Mutating an antibody Fv against a CopG family regulator

Our target is a CopG family transcriptional regulator from Chloroflexota: MAESGFAAIQRSQIEITIGELLLSSDYYMRESIVERLRHMIAHADPSLDISKLSEAAREELVEVGLLPEQ

We start from this Fv, with VH and VL each numbered sequentially: VH: QVQLQQSGAELAKPGASVNLSCKASGYTSTLKIVHWVKQRPGQGLEWIGYIYAGSGLISYNQQFKDKATLTADKSSSTAYMQLSRLTYEDSSVYYCARDRYSPEYGAFLIGVWGTGTTVTVSS VL: DVLMTQIPLSLPVSLGDQASISCRSSQNLLGSNGNNYLEWYLQKPGQSPKLLIYKASNRISGVPDRFSGSGSGTDFTLKISRVEAEDLGVYYCFQKMHKPHTFGSGTKLEIK

Predicted structure:
Amino acid sequence: MAESGFAAIQRSQIEITIGELLLSSDYYMRESIVERLRHMIAHADPSLDISKLSEAAREELVEVGLLPEQ
Amino acid sequence: QVQLQQSGAELAKPGASVNLSCKASGYTSTLKIVHWVKQRPGQGLEWIGYIYAGSGLISYNQQFKDKATLTADKSSSTAYMQLSRLTYEDSSVYYCARDRYSPEYGAFLIGVWGTGTTVTVSS
Amino acid sequence: DVLMTQIPLSLPVSLGDQASISCRSSQNLLGSNGNNYLEWYLQKPGQSPKLLIYKASNRISGVPDRFSGSGSGTDFTLKISRVEAEDLGVYYCFQKMHKPHTFGSGTKLEIK
Repeated sequence: MAESGFAAIQRSQIEITIGELLLSSDYYMRESIVERLRHMIAHADPSLDISKLSEAAREELVEVGLLPEQ
Repeated sequence: QVQLQQSGAELAKPGASVNLSCKASGYTSTLKIVHWVKQRPGQGLEWIGYIYAGSGLISYNQQFKDKATLTADKSSSTAYMQLSRLTYEDSSVYYCARDRYSPEYGAFLIGVWGTGTTVTVSS
Repeated sequence: DVLMTQIPLSLPVSLGDQASISCRSSQNLLGSNGNNYLEWYLQKPGQSPKLLIYKASNRISGVPDRFSGSGSGTDFTLKISRVEAEDLGVYYCFQKMHKPHTFGSGTKLEIK
């Protein structure tokens, strides 16, 4: 199944949001960002291709429990 | 179980610098956020700052900004703290502690602490 | 800096007693998400600190249910319903809402 253009946009937004998490210094902000990521993943287009996320982004999603370990 | 292994005791002269290390080992040996904490003999705990091992983002307690320099090496799962221009007031035990998101608790938690490194500044 | 005031500084008890430790913060620790960014740590003699309670009232796995945290905003309490020998040591509250993050002065729980 090929990733749709809409799913690619969602993936780019996930990438950006992970970048915000990695730069946040506030505990309540970091926890809020994780919850936003959870929502984004839960509502993502089924064609979204996780393998196209950067390695840093995939590692962080595994770390916060939003992606299973490979 | 993750453990934080801290470098051995340091004996230094006033004016010198020392480098302390904090290496993650065990089941998942990745560093995430590493805090450093000072404890003078018989005294309470003081927060020095933290470093994100991945991004290199650092947050210092202003009292330690000109004293401590935090770095991390993600590939070796090791965080470092250099203490510079040592004085007798720097004689303390220094702890590192790992902070990471716990999906079970839904929180960032400082759940693993190193055993501490004693620094003694003496002429 | 946020001042964390603990009372008492020394708490002598007999085993089986209830213990109560107060922690007051000079600034509000309640986040807009409804969580209090206040933690409790125990440091046993010769050991590093260990996290017991996070977000004011939540126990870490493995912490006995005789430990309970309560409070919100600026006033927090740690209670131990029946003190055991393994509970002895110095208890610290720690705020991580404001920078720099700060510890309380500590409460030494010790045998009478």

Every structure here is a computed model, and every outcome a prediction rather than a measurement.

Our first design is VH D99->S, replacing an aspartate that hydrogen-bonds to target Y27 and rests against it. Compared with the parent, our best design so far, its predicted binding is worse, so we drop it. Serine keeps the hydrogen bond but loses the packing, which suggests that fit matters too.

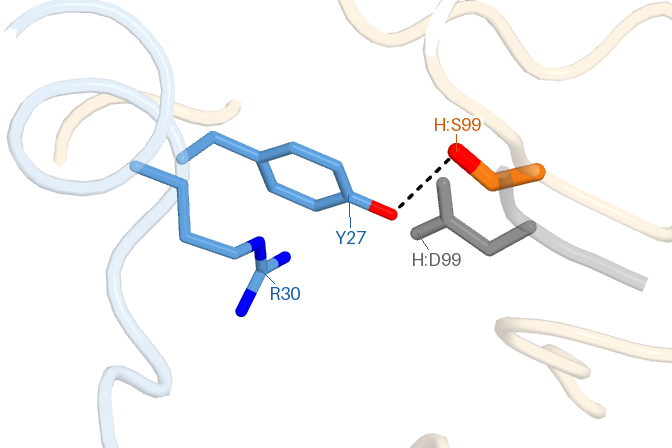
VH D99->S, with the old side chain gray, the new one orange, and target Y27 and R30 blue. The close-ups each come from a single predicted structure, whose polar contacts are dashed; some don't hold up in repeat predictions, and the text doesn't count them.

Next we pair VH R100->Y with VL K96->I. The arginine forms a salt bridge with target E63, and the lysine lies against target Y27. This design is predicted to bind far worse than the parent. Isoleucine still meets Y27, but tyrosine finds no lasting contact. The lost bridge is a plausible cause, though we cannot separate the mutations.

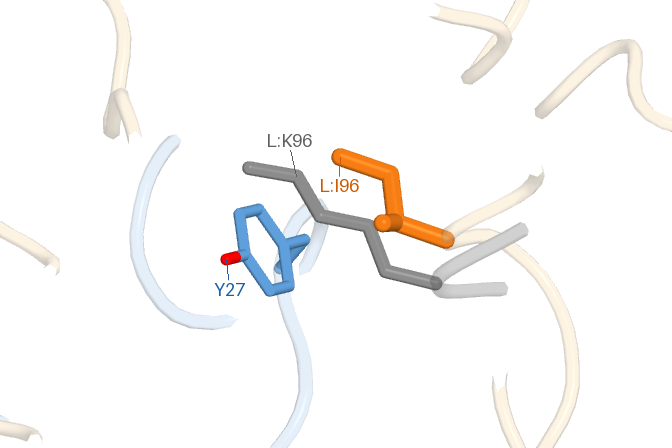
VL K96->I beside target Y27.

VH F108->G removes a ring that sits among target Y27, R30, E31 and V34. With this mutation, predicted affinity falls. Glycine only grazes Y27 and E31, and VH Y101 loses its hydrogen bond to target R38. The ring presumably fills this space and helps steady the loop.

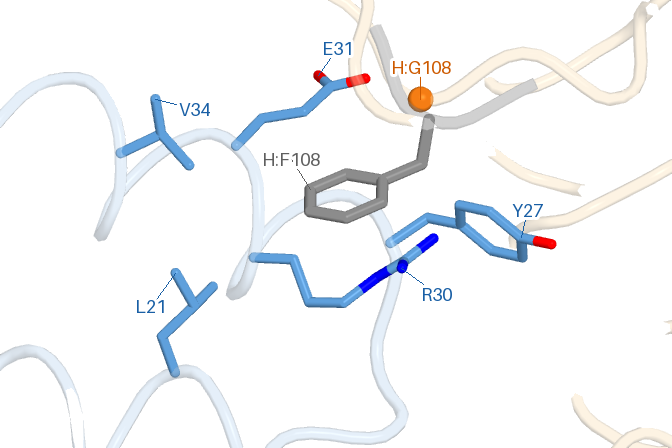
VH F108->G among target Y27, R30, E31 and V34.

Now take VH L57->Y with VL H101->Y. The leucine brushes target L22, L23 and S24, while the histidine contacts target Y27. The mutant is expected to bind about as well as the parent, which we keep. Both tyrosines reach target S25, and VL Y101 retains Y27, so added contacts need not bring a gain.

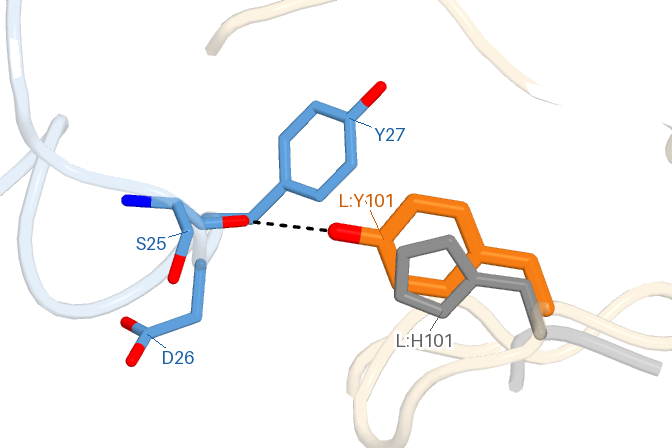
VL H101->Y near target S25, D26 and Y27.

VH L57->V shortens that same leucine, while VL K55->H replaces a lysine salt-bridged to target E31. Modelled binding is judged roughly equivalent, and the parent stays. Valine makes no stable contact, and histidine hydrogen-bonds to E31, perhaps an adequate substitute for the bridge.

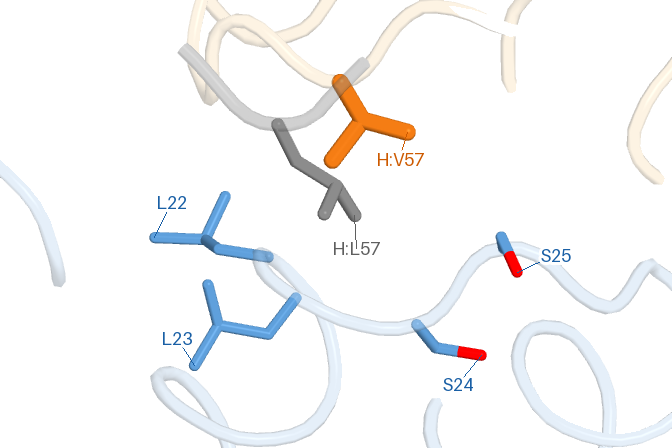
VH L57->V beside target L22 through S25.

Consider VH L57->F with VH D99->R, changing the lightly engaged leucine and the aspartate bonded to target Y27. Relative to the parent, this is predicted to bind far worse. The complex cannot be modelled reliably, so we have no contacts to read. A long, positive arginine near target R30 may be unwelcome, but that is conjecture.

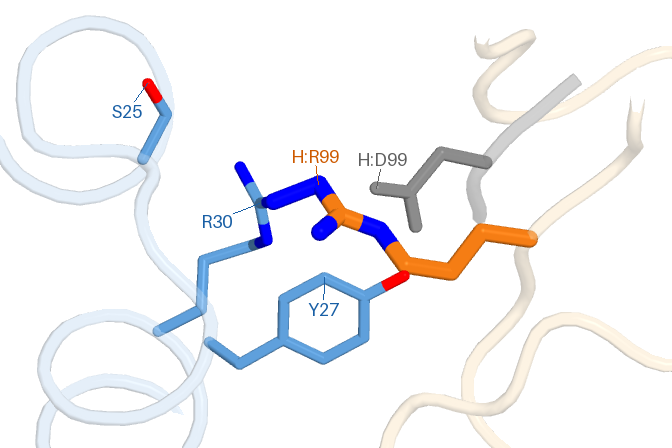
VH D99->R with target S25, Y27 and R30.

VL K96->R keeps the charge of the lysine lying against target Y27. With it introduced, computed affinity drops. Arginine still touches Y27, but VH D99 loses its packing there, as does VL K99 at target S25. The bulkier tip may disturb its neighbours.

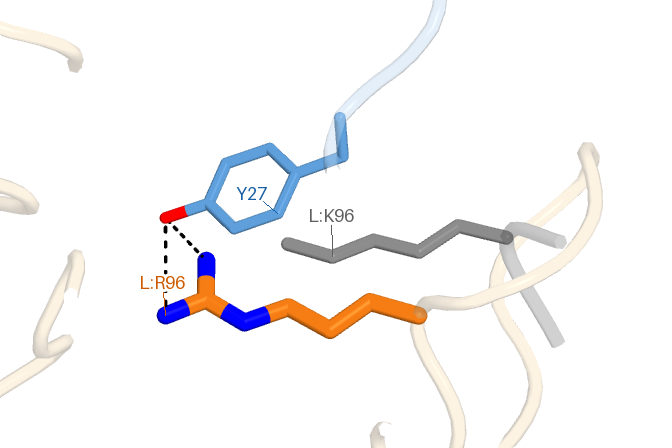
VL K96->R next to target Y27.

We turn to VL S32->N with VL Y37->R. The serine skims target Y28; the tyrosine rests against target Y27, Y28 and E31 and hydrogen-bonds to E31. This mutant is expected to bind far less avidly than the parent. Its placement on the target is uncertain, so losing the well-connected ring is only a suspected cause.

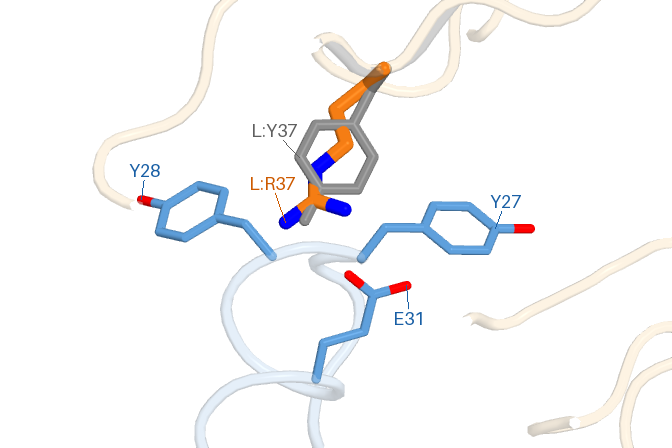
VL Y37->R, overlaid on the parent's pose, with target Y27, Y28 and E31.

VL Y37->A changes that tyrosine alone. Against the parent, its predicted binding is far worse. Alanine has no persistent contact with the target, and VL K99 no longer packs against target S25. Here we can assign the loss to one position, probably because both ring and hydroxyl are gone.

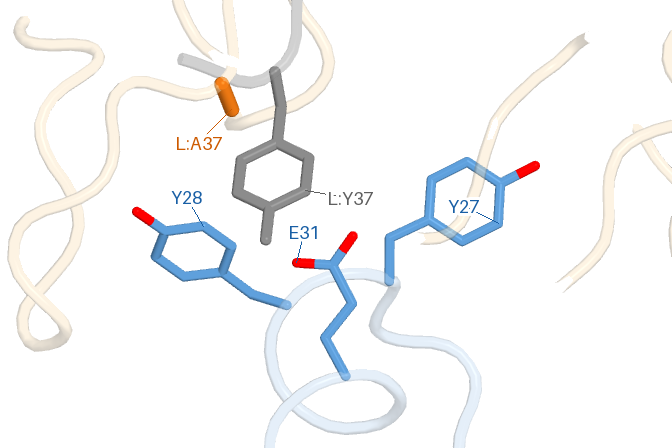
VL Y37->A facing target Y27, Y28 and E31.

Next come VH Y101->W and VH G106->S. The tyrosine contacts target V34 and V64 and hydrogen-bonds to target R38; the glycine just reaches target E31. The pair is predicted to bind worse than the parent. Tryptophan keeps both valines and bonds to the V64 backbone, while serine makes only glancing contacts. The missing bond to R38 may outweigh those gains.

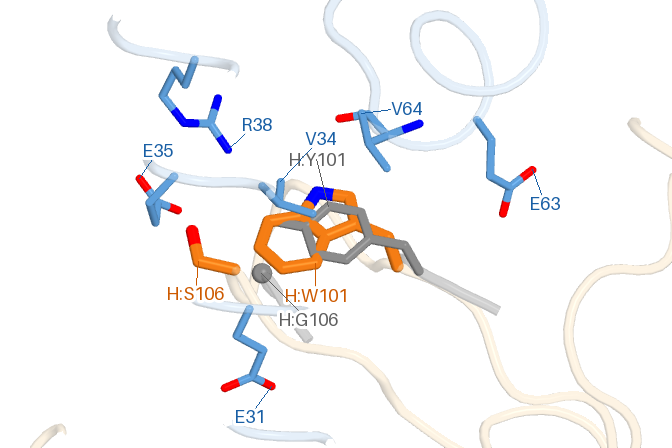
VH Y101->W and VH G106->S with target E31, V34, R38 and V64.

VH K32->R replaces a lysine that bridges to target E60 and leans on target E63. With this mutation, predicted affinity rises, and the design becomes our parent. Arginine lies against E63 and forms a salt bridge with it. Its broad charged group probably suits this acidic patch.

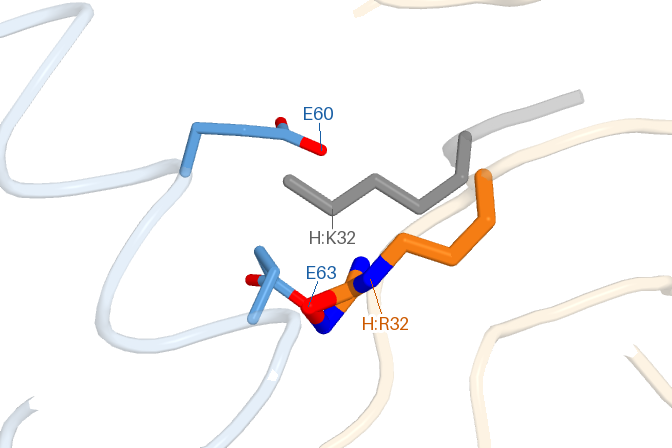
VH K32->R beside target E60 and E63.

On that background we try VH Y52->W with VH G106->Y. Here the old tyrosine touches target L22 and hydrogen-bonds to target E60, and the glycine grazes target E31. The mutant is expected to bind more avidly than the parent, so both mutations carry forward. Tryptophan spreads over target L21, L22 and R30, the new tyrosine meets target R38, and VH Y101 gains a hydrogen bond to target E35. Broader packing probably helps, though neither mutation can claim the credit alone.

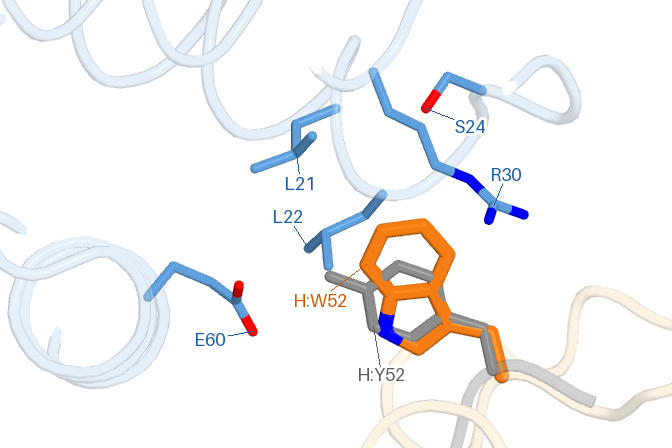
VH Y52->W with target L21, L22, R30 and E60.

Now we combine VH W52->Y with VL K99->L. The tryptophan covers target L21, L22 and R30; the lysine lies along target S25 and hydrogen-bonds to its backbone. Predicted binding is worse than the new parent's. Tyrosine returns to target L22 and E60, and leucine, whose side chain cannot donate a hydrogen bond, scarcely reaches S25. Either loss could be responsible.

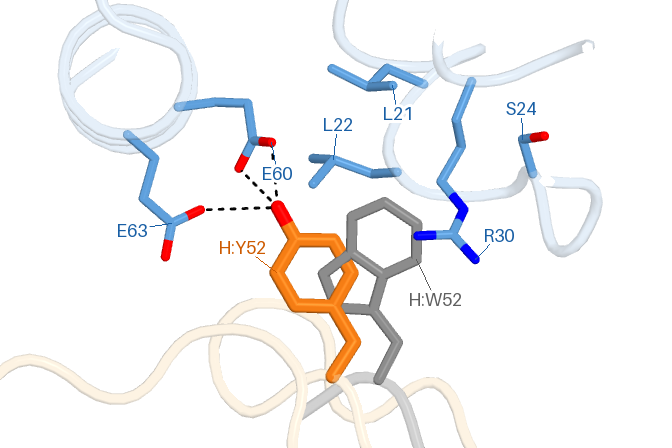
VH W52->Y near target L21, L22, R30 and E60.

The same VH W52->Y comes next with VH F108->Y, adding a hydroxyl to the ring among target Y27, R30, E31 and V34. Relative to the parent, modelled binding is weaker. Both tyrosines hydrogen-bond to R30, but their packing against target L21, L22 and V34 is gone. The polar gains seem not to repay the hydrophobic losses.

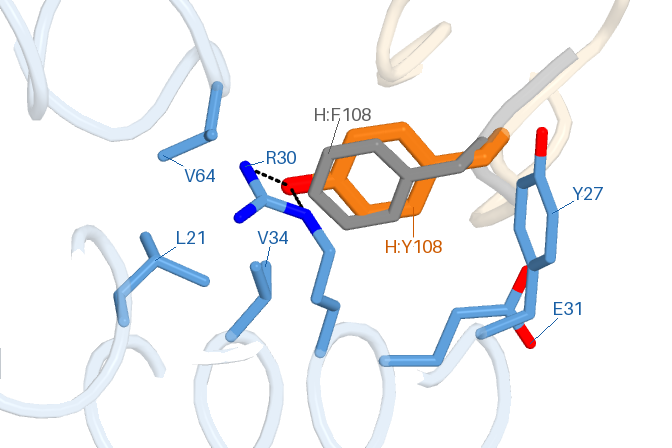
VH F108->Y among target Y27, R30, E31 and V34.

Take VH L57->T with VL Y37->H. In this parent the leucine contacts target L23 and S25, and the tyrosine still holds target Y27, Y28 and E31. With both introduced, expected affinity falls. Threonine bonds to the backbone of target L22, and histidine keeps both target tyrosines but loses E31. The shorter ring may lack the reach, though the leucine's packing could matter too.

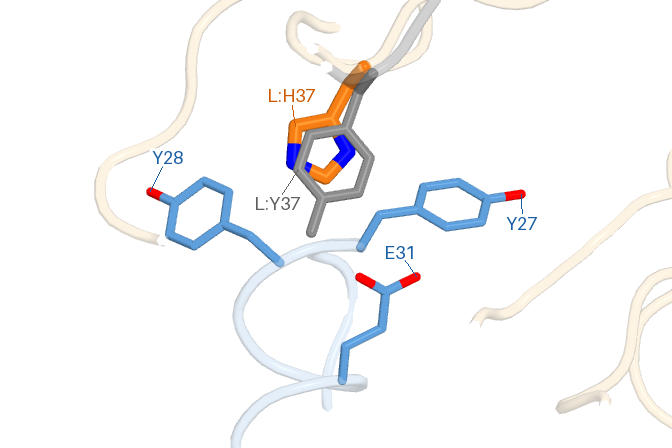
VL Y37->H beside target Y27, Y28 and E31.

VH Y27->M changes a residue with no regular target contact, and its partner VH Y50->R replaces a tyrosine hydrogen-bonded to target R30. The mutant is expected to bind less avidly than the parent. Methionine stays disengaged, while arginine bonds to the backbone of target S25 but sits close to R30. Hydrogen bonds elsewhere, to target S25, E35 and E63, disappear. Repulsion between the arginines is a likely contributor.

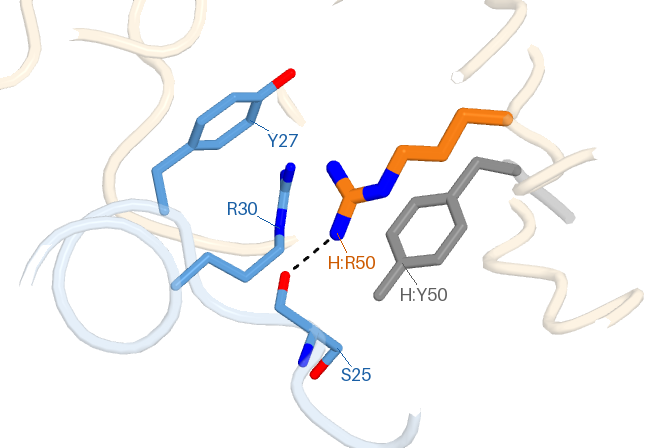
VH Y50->R with target S25, Y27 and R30.

Our best design carries VH K32->R, VH Y52->W and VH G106->Y, and is predicted to bind far better than the start, with a confidently modelled interface: VH: QVQLQQSGAELAKPGASVNLSCKASGYTSTLRIVHWVKQRPGQGLEWIGYIWAGSGLISYNQQFKDKATLTADKSSSTAYMQLSRLTYEDSSVYYCARDRYSPEYYAFLIGVWGTGTTVTVSS VL: DVLMTQIPLSLPVSLGDQASISCRSSQNLLGSNGNNYLEWYLQKPGQSPKLLIYKASNRISGVPDRFSGSGSGTDFTLKISRVEAEDLGVYYCFQKMHKPHTFGSGTKLEIK

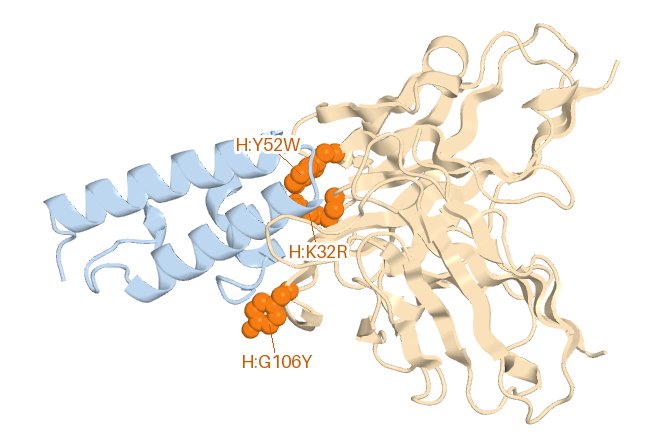
The whole complex, with the target pale blue, the binder pale orange and the mutated side chains as orange spheres.

So what does this target want? The predictions favor aromatic packing around target Y27, Y28, E31 and V34, supplied by VL Y37 and VH F108, with VH D99 and VL K96 fitted against Y27. They favor positive charge at target E60 and E63, both of which VH R32 bridges in the final model. They also favor, as a pair, VH W52 over target L21 and L22 and VH Y106 against target R38. VH R100, VH Y101, VH Y50 and VL K99 look worth keeping, although each is changed only alongside another mutation, while VH L57 appears more tolerant.

The predictions argue against stripping the central rings, trading hydrophobic contact for extra hydrogen bonds, and crowding arginine around target Y27 and R30.